The target was a DUF2203 domain-containing protein from Bacteria candidate phyla.

Target sequence: MADRYFSPAEVEALIPALTELVERVMAGHREASAARERMQAEQQRITLAGGGILDREAWQAERQRLDRVLERIQEALNEILALGGVPKDLELGLVDFPHLRHGQEVNLCWKCGEREIRYWHGLDEGYAGRKPL

Starting minibinder sequence: MSEKDRIYITAEEMIAVKKEYLRLLAKARKKYPDGATKPKLRFTEYLIEDQWLLNIEKIMEEKEAQ

In silico complex, binder last:
Amino acid sequence: MADRYFSPAEVEALIPALTELVERVMAGHREASAARERMQAEQQRITLAGGGILDREAWQAERQRLDRVLERIQEALNEILALGGVPKDLELGLVDFPHLRHGQEVNLCWKCGEREIRYWHGLDEGYAGRKPL
Amino acid sequence: MSEKDRIYITAEEMIAVKKEYLRLLAKARKKYPDGATKPKLRFTEYLIEDQWLLNIEKIMEEKEAQ
Repeated sequence: MADRYFSPAEVEALIPALTELVERVMAGHREASAARERMQAEQQRITLAGGGILDREAWQAERQRLDRVLERIQEALNEILALGGVPKDLELGLVDFPHLRHGQEVNLCWKCGEREIRYWHGLDEGYAGRKPL
Repeated sequence: MSEKDRIYITAEEMIAVKKEYLRLLAKARKKYPDGATKPKLRFTEYLIEDQWLLNIEKIMEEKEAQ
């Protein structure tokens, strides 16, 4: 059971704040994914070559950058939760809000970039199954 | 890059660290199997990757100390 239910108008009022927070999450996700890909490529290179040289300073810098990125993502996610949103996809920037539709619990579905709340879906559905209000 | 920052890592060392990483990843994916938990799984995966990177860093520190 949700702590609170939102109308479409209430969530629309939050869109400016949501957009700022979700853009931070999406940017952090891209940074974390890029760092992961670079370091996985290094690991694969060394494994396939039978061994190899790593630059310790560069490796430490990448790890520390990843730590800072993860902290920023967590902080933004906590702020989204404090607004009442439930993050659903960090890459696409999806956030759901609990809503009562004809007495039934559903989710209002928002994707970062949308300027209005136009969609809902059932609790067992997701973005792909969302329906117009 | 100084010579003390150039650390040779064997394939065996990388494979060993990779095995633990993959074990933890599989465990996390069992815990969060559906799309409704996607952000929790994604963030857990990032934490596991961070630990994997730290384990490799630790190997380099041990080799430097020798």

All structures and changes in binding were computed, not measured.

The L54Q/E64S variant was predicted to perform on par with the reference (the best design so far, initially the starting sequence). Binder Q54 lay against target R63 as the leucine had, and position 64 only grazed target R56 with either side chain. Both positions, in the binder's second helix, appeared to tolerate polar residues. Neither mutation was kept.

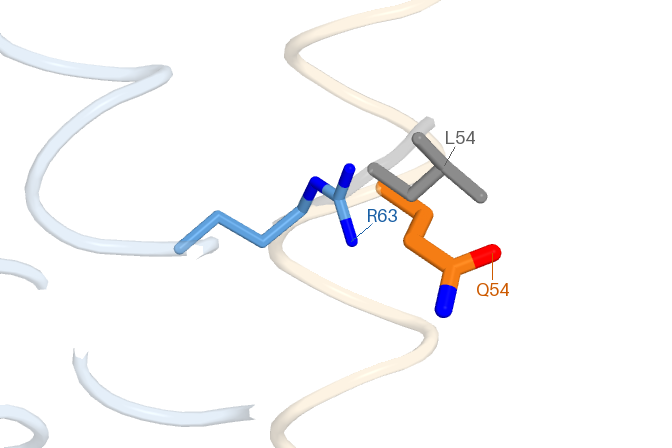
L54Q beside target R63, with the old side chain in gray, the new one in orange and the target in blue. These views use one predicted model apiece and draw its polar contacts as dashes; the text goes by what most predictions agree on, which may be fewer bonds.

The predicted affinity of R6M/Y21T/Y46W/M60Q came out far behind that of the reference, and the variant was dropped. Binder W46 touched more nonpolar surface but lacked the tyrosine's hydrogen bonds to target H29 and S33. Y21T removed a hydrogen bond to target Q40, M60Q gave up packing against target L54 and W59, and R6M preserved contact with target I53. Any of these losses could have contributed.

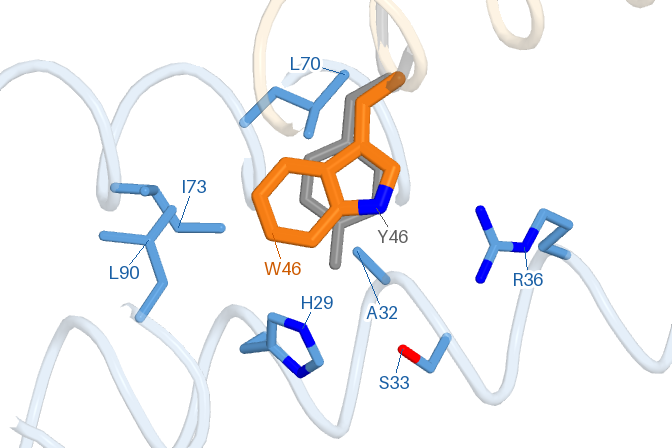
Y46W among target H29, A32, S33, R36, L70, I73 and L90.

The modelled interface of D5N was about as favorable as that of the reference. This binder loop residue kept its backbone hydrogen bond with target R56 but lost the salt bridge. In exchange, it escaped the like charge of target E57 and formed hydrogen bonds to target D55 and the E57 backbone. These effects may have cancelled, and D5 stayed.

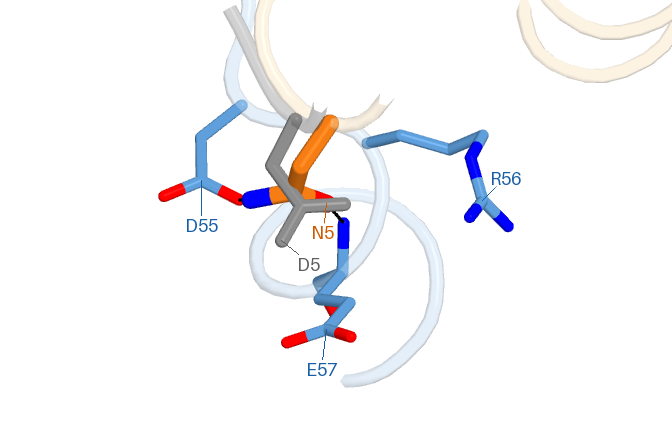
D5N beside target D55, R56 and E57.

Compared with the reference, the binder carrying D50R showed a gain in predicted affinity. In the second helix, binder D50 had touched target L66 while holding a negative charge near target D67. Arginine packed against D67 and formed a salt bridge with it, although it also approached the positive target R63. Its longer reach and opposite charge may both have helped. This variant became the reference.

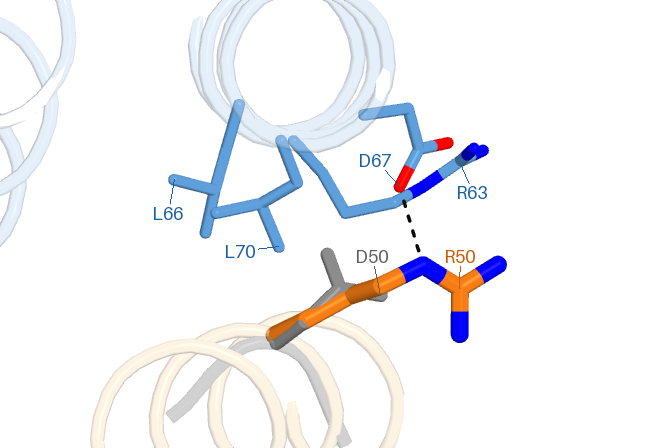
D50R with target R63, L66, D67 and L70.

Under R6Q/M14E/R50G/L54I, predicted binding was far worse, and the variant was discarded. It could not be placed reliably on the target, so its contacts were unknown. Glycine necessarily removed the side chain that paired with target D67, and it tends to destabilize helices. M14E put a charge where methionine had rested on target Q43 and I46. Either was a plausible cause, but neither was isolated.

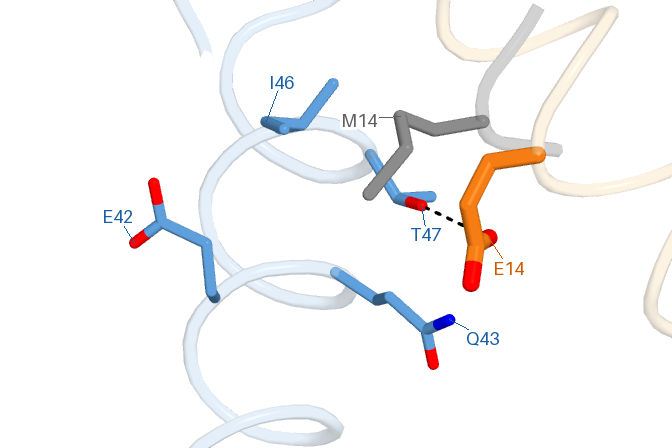
M14E with target E42, Q43, I46 and T47.

The Y46F/E64L variant was predicted to outperform the reference. Binder F46 lost the hydroxyl that bonded to target H29, but its ring stayed against target H29, A32 and L70, and binder R42 took up a hydrogen bond to that histidine. Near the end of the same helix, binder L64 replaced a salt bridge to target R56 with packing. Nonpolar contact seemed sufficient at both sites. The mutations were carried forward together, with their separate contributions unresolved.

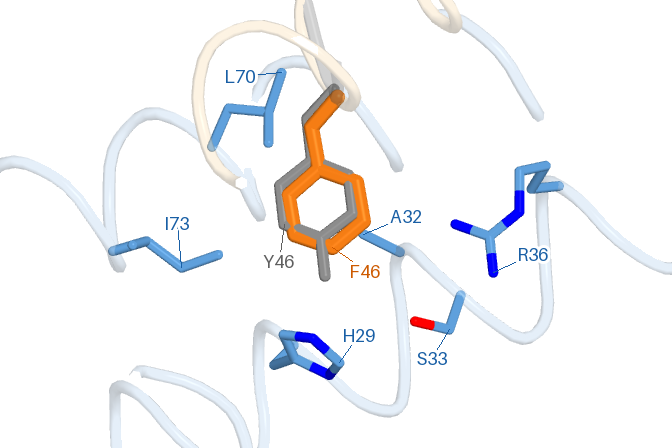
Y46F among target H29, A32, S33, R36, L70 and I73.

The computed affinity of L53F came out about even with that of the reference. Binder L53 already sat against target M39, W59 and R63, and phenylalanine also reached target A35, E62 and L66. Some binder contacts with target R56 and R63 disappeared elsewhere, possibly offsetting the extra packing. Leucine was retained.

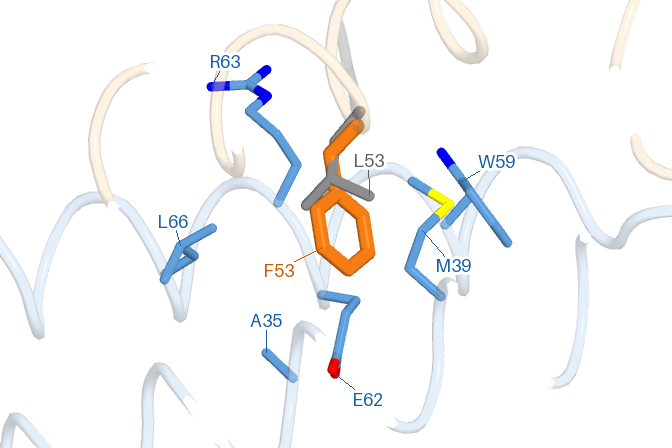
L53F among target A35, M39, W59, E62, R63 and L66.

For K38N, the modelled interface was roughly equal in quality to that of the reference. Binder K38 had formed a salt bridge with target D89, whereas asparagine made no persistent contact. The ion pair apparently added little, as is common when water competes for the charges. The mutation was not adopted.

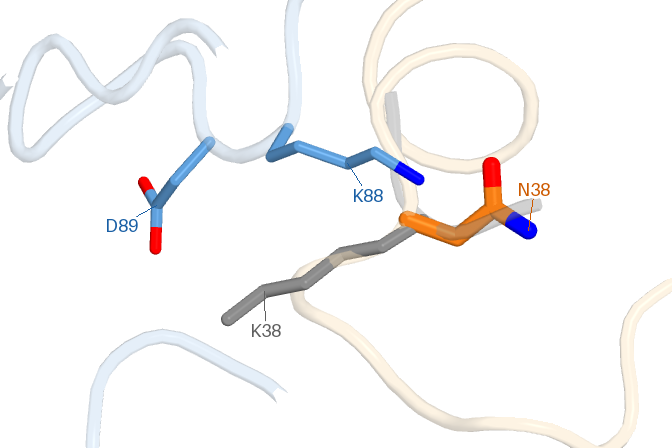
K38N near target K88 and D89.

Relative to the reference, the binder carrying Y8L/L54E showed essentially no change in predicted affinity and was set aside. On the binder strand, L8 still lay along target G52 and I53 but no longer reached G51. Binder E54 only brushed target R63, despite their opposite charges. Neither original side chain seemed essential.

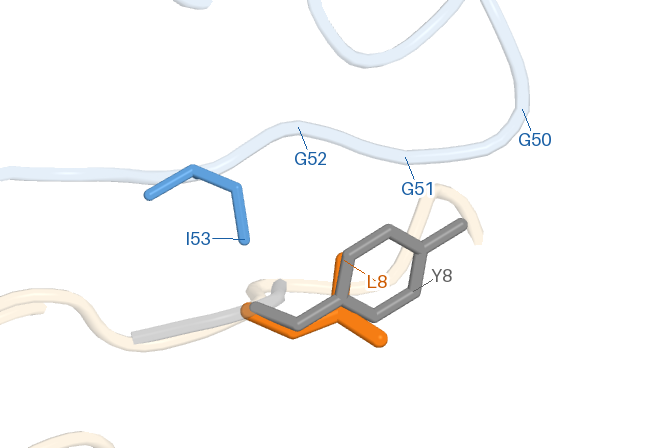
Y8L alongside target G50, G51, G52 and I53.

Under A11Q, predicted binding was largely unaffected. In the binder's first helix, glutamine kept the alanine's contacts with target T47 and G50 and added a hydrogen bond to the T47 backbone. That bond may only have repaid the cost of taking the amide out of water. Alanine stayed.

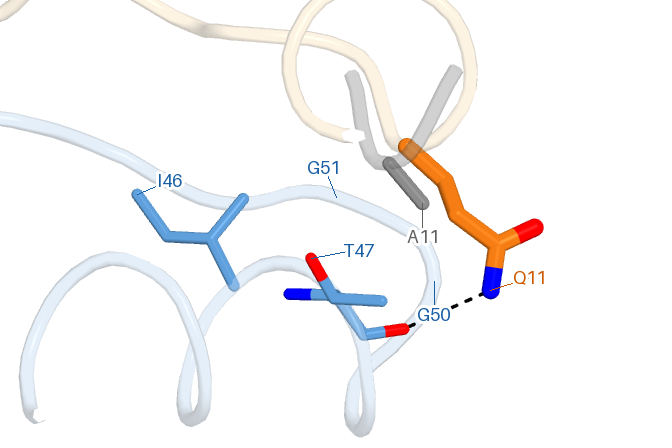
A11Q with target I46, T47, G50 and G51.

The D5E/E49D/R50E/L53F variant performed on par with the reference in the predictions and was not kept. Binder E5 preserved the salt bridge to target R56, D49 formed one with target R36, and F53 extended to target E62 and L66. Binder E50 lost the salt bridge to target D67 and faced its like charge, yet packed against target R63, L66 and D67. A positive charge at position 50 was therefore dispensable here, perhaps because packing or the other mutations compensated.

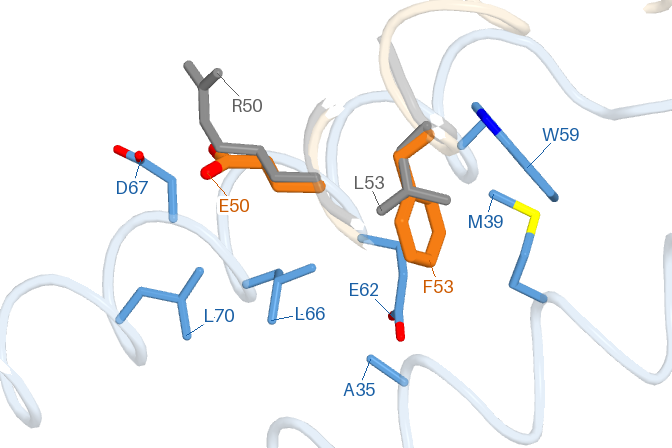
L53F and R50E with target A35, M39, W59, E62, L66, D67 and L70.

The predicted affinity of M1K/F46T/I56Y/M60E fell far behind that of the reference, which stayed in place. Binder T46 touched target L70 but no longer H29 or A32. Binder E60 gained a salt bridge to target R56 while losing the nonpolar target L54 and W59. M1K loosened contact with target D55, and I56Y added contacts with target Q43 and L54. Lost hydrophobic packing at binder positions 46 and 60 was a likely, though unisolated, cause.

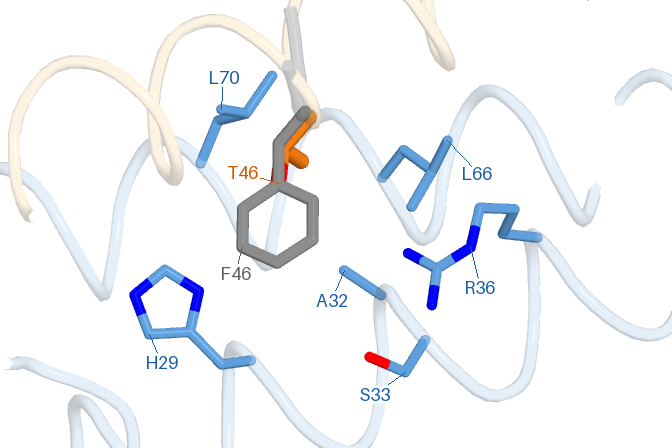
F46T among target H29, A32, S33, R36, L66 and L70.

The interface of I9H/M14K/Y21L/R50M was predicted to be far poorer than that of the reference, and the variant was rejected. No reliable bound arrangement emerged to explain the result. In the reference, binder I9 had rested on target L54, M14 on target Q43 and I46, and R50 had paired with target D67, while Y21 made only marginal contact. Polar side chains at positions 9 and 14 may have disrupted packing.

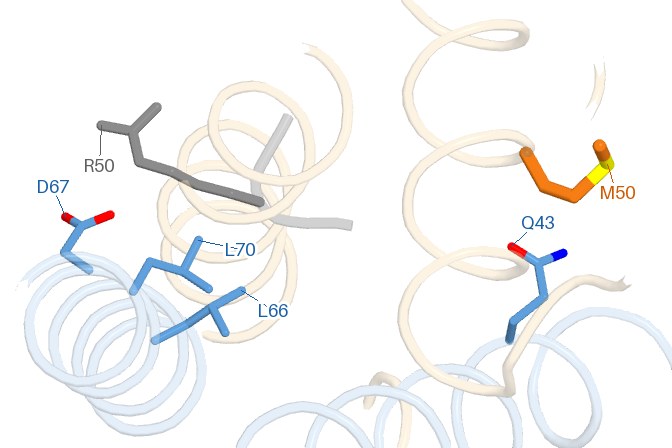
R50M, with the variant laid onto the reference pose, and target Q43, L66, D67 and L70.

Compared with the reference, the binder carrying F46M/E57S showed a loss of predicted affinity and was not retained. Binder M46 kept the ring's partners and added target I73, whereas S57 lost the salt bridge to target R63 and packing against target W59, Q60 and R63. Shortening binder residue 57 offered the more visible explanation, although a flexible methionine may also have been a poor substitute for a rigid ring.

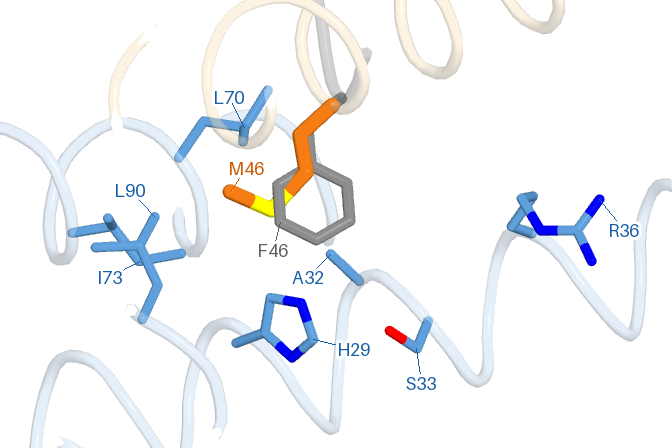
F46M among target H29, A32, S33, R36, L70, I73 and L90.

Under D5N/K18Y/E49V/W52F, predicted binding was better, and all four mutations entered the reference. Binder V49 gave up a hydrogen bond to the target R36 backbone but added target M39 to its packing partners. Binder F52 stayed on target M39 and Q43 and exchanged target Q40 for W59. Binder Y18 lay against target Q43 as the lysine had, and N5 again bonded to target D55. Because D5N alone had been neutral earlier, a better nonpolar fit around target M39 and W59 was a reasonable but unproven explanation.

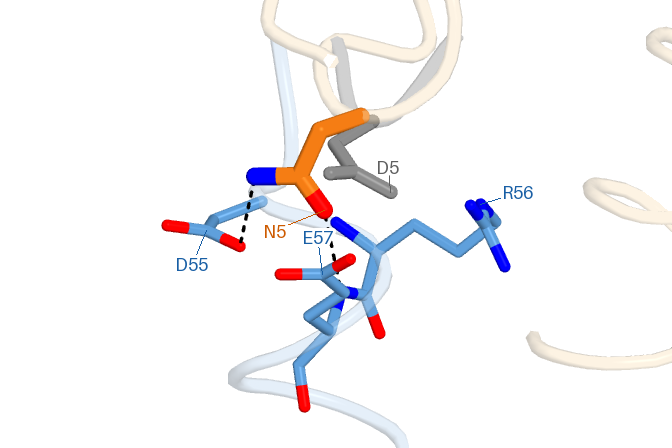
D5N with target D55, R56 and E57.

The I56L variant was predicted to perform about as well as the reference. Binder residue 56 shifted its packing from target W59 to target L54, apparently trading one hydrophobic contact for a comparable one. Isoleucine was kept.

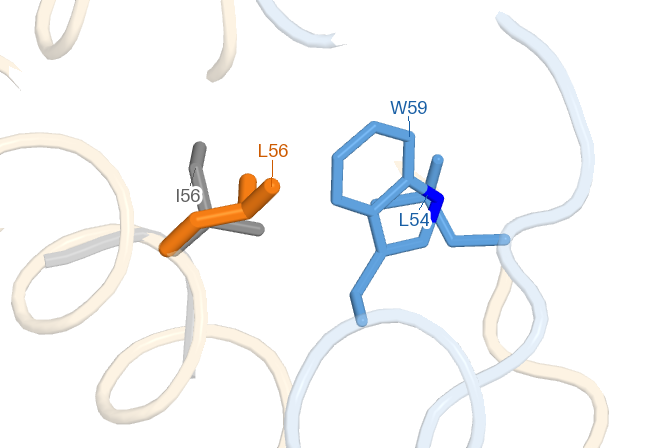
I56L with target L54 and W59.

The computed affinity of N5T/I7F came out level with that of the reference, and neither mutation was adopted. Binder T5 lost the hydrogen bond to target D55, but the backbone pairing of binder positions 5 and 7 with target R56 and L54, respectively, survived. Reliance on main-chain bonds probably explained why this stretch accepted different side chains.

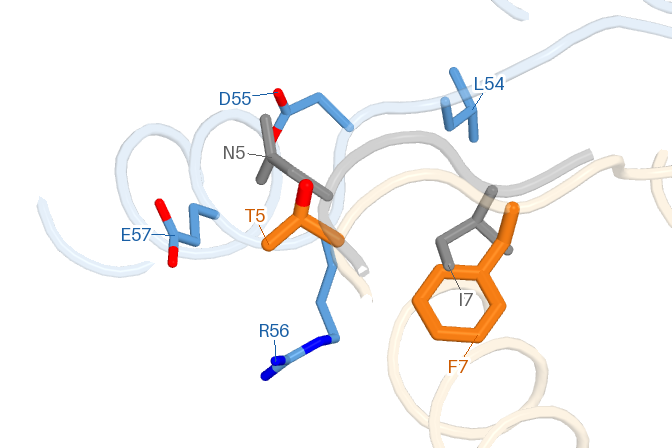
N5T and I7F alongside target L54, D55, R56 and E57.

With L53F in the updated reference, the modelled interface was again about equally favorable. The ring added target L66 to the leucine's contacts with target M39, W59, E62 and R63, and nothing was lost elsewhere. The site seemed to accommodate extra bulk without rewarding it, and leucine remained.

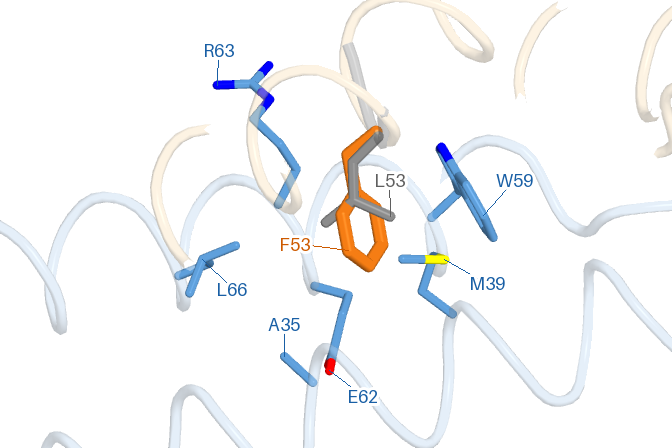
L53F surrounded by target A35, M39, W59, E62, R63 and L66.

Against the reference, the binder carrying N5K/A11L/Y18N/L54E showed no appreciable change in predicted affinity and was not kept. Binder K5 retained only the backbone pairing with target R56. Binder L11 still met target T47 and G50, N18 still met target Q43, and E54 made only slight contact with target R63. These positions appeared permissive, which also suggested that Y18 was not needed to sustain the earlier gain.

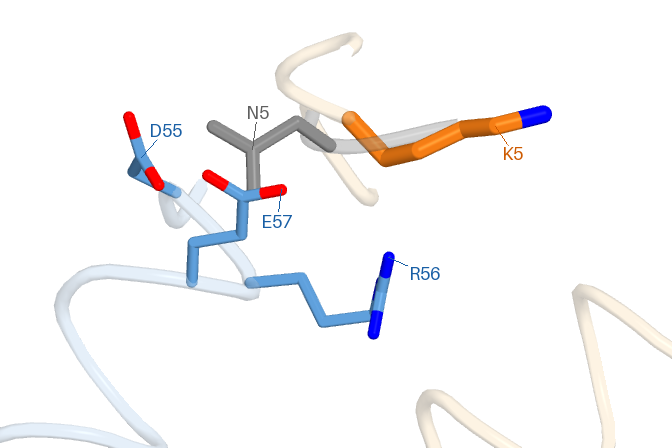
N5K beside target D55, R56 and E57.

The best design overall carried D5N/K18Y/Y46F/E49V/D50R/W52F/E64L. It was predicted to bind far better than the starting design, and its interface was modelled with confidence.

Final sequence: MSEKNRIYITAEEMIAVYKEYLRLLAKARKKYPDGATKPKLRFTEFLIVRQFLLNIEKIMEEKLAQ

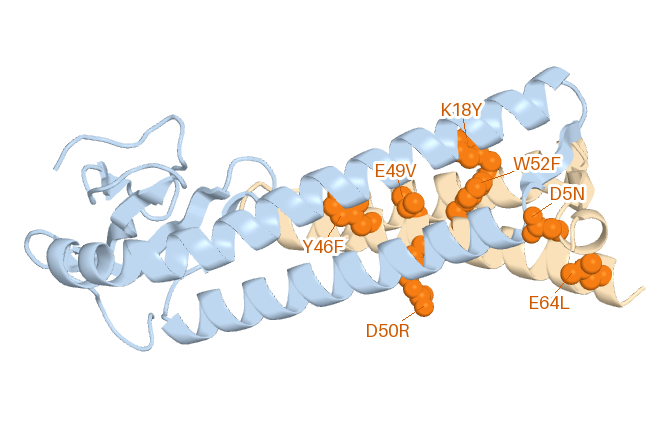
The final complex, with the target in pale blue, the binder in pale orange and side chains that differ from the start as orange spheres.

Overall, the predictions favored a largely nonpolar face on the binder's second helix. This placed F43 against target L70, I73 and Q74, and phenylalanine at position 46 against target H29, A32 and L70. Hydrophobic residues at binder positions 49, 52, 53, 56 and 60 covered the area around target M39 and W59. Alongside them, arginine was preferred to aspartate at position 50, opposite target D67, although glutamate was tolerated in one combination. Binder E57 paired with target R63. The binder's strand and preceding loop bonded to the target backbone through positions 5, 7 and 9, with nonpolar I9 and M14 meeting target I46.

Binder positions 5, 7, 8, 11, 18, 38 and 54 accepted substitutions with little predicted effect, and enlarging residue 53 brought no benefit. The changes to avoid were inferred only from combined mutations: polar or charged residues at positions 9, 14 and 60, tryptophan, threonine or methionine at 46, glycine at 50, and serine at 57.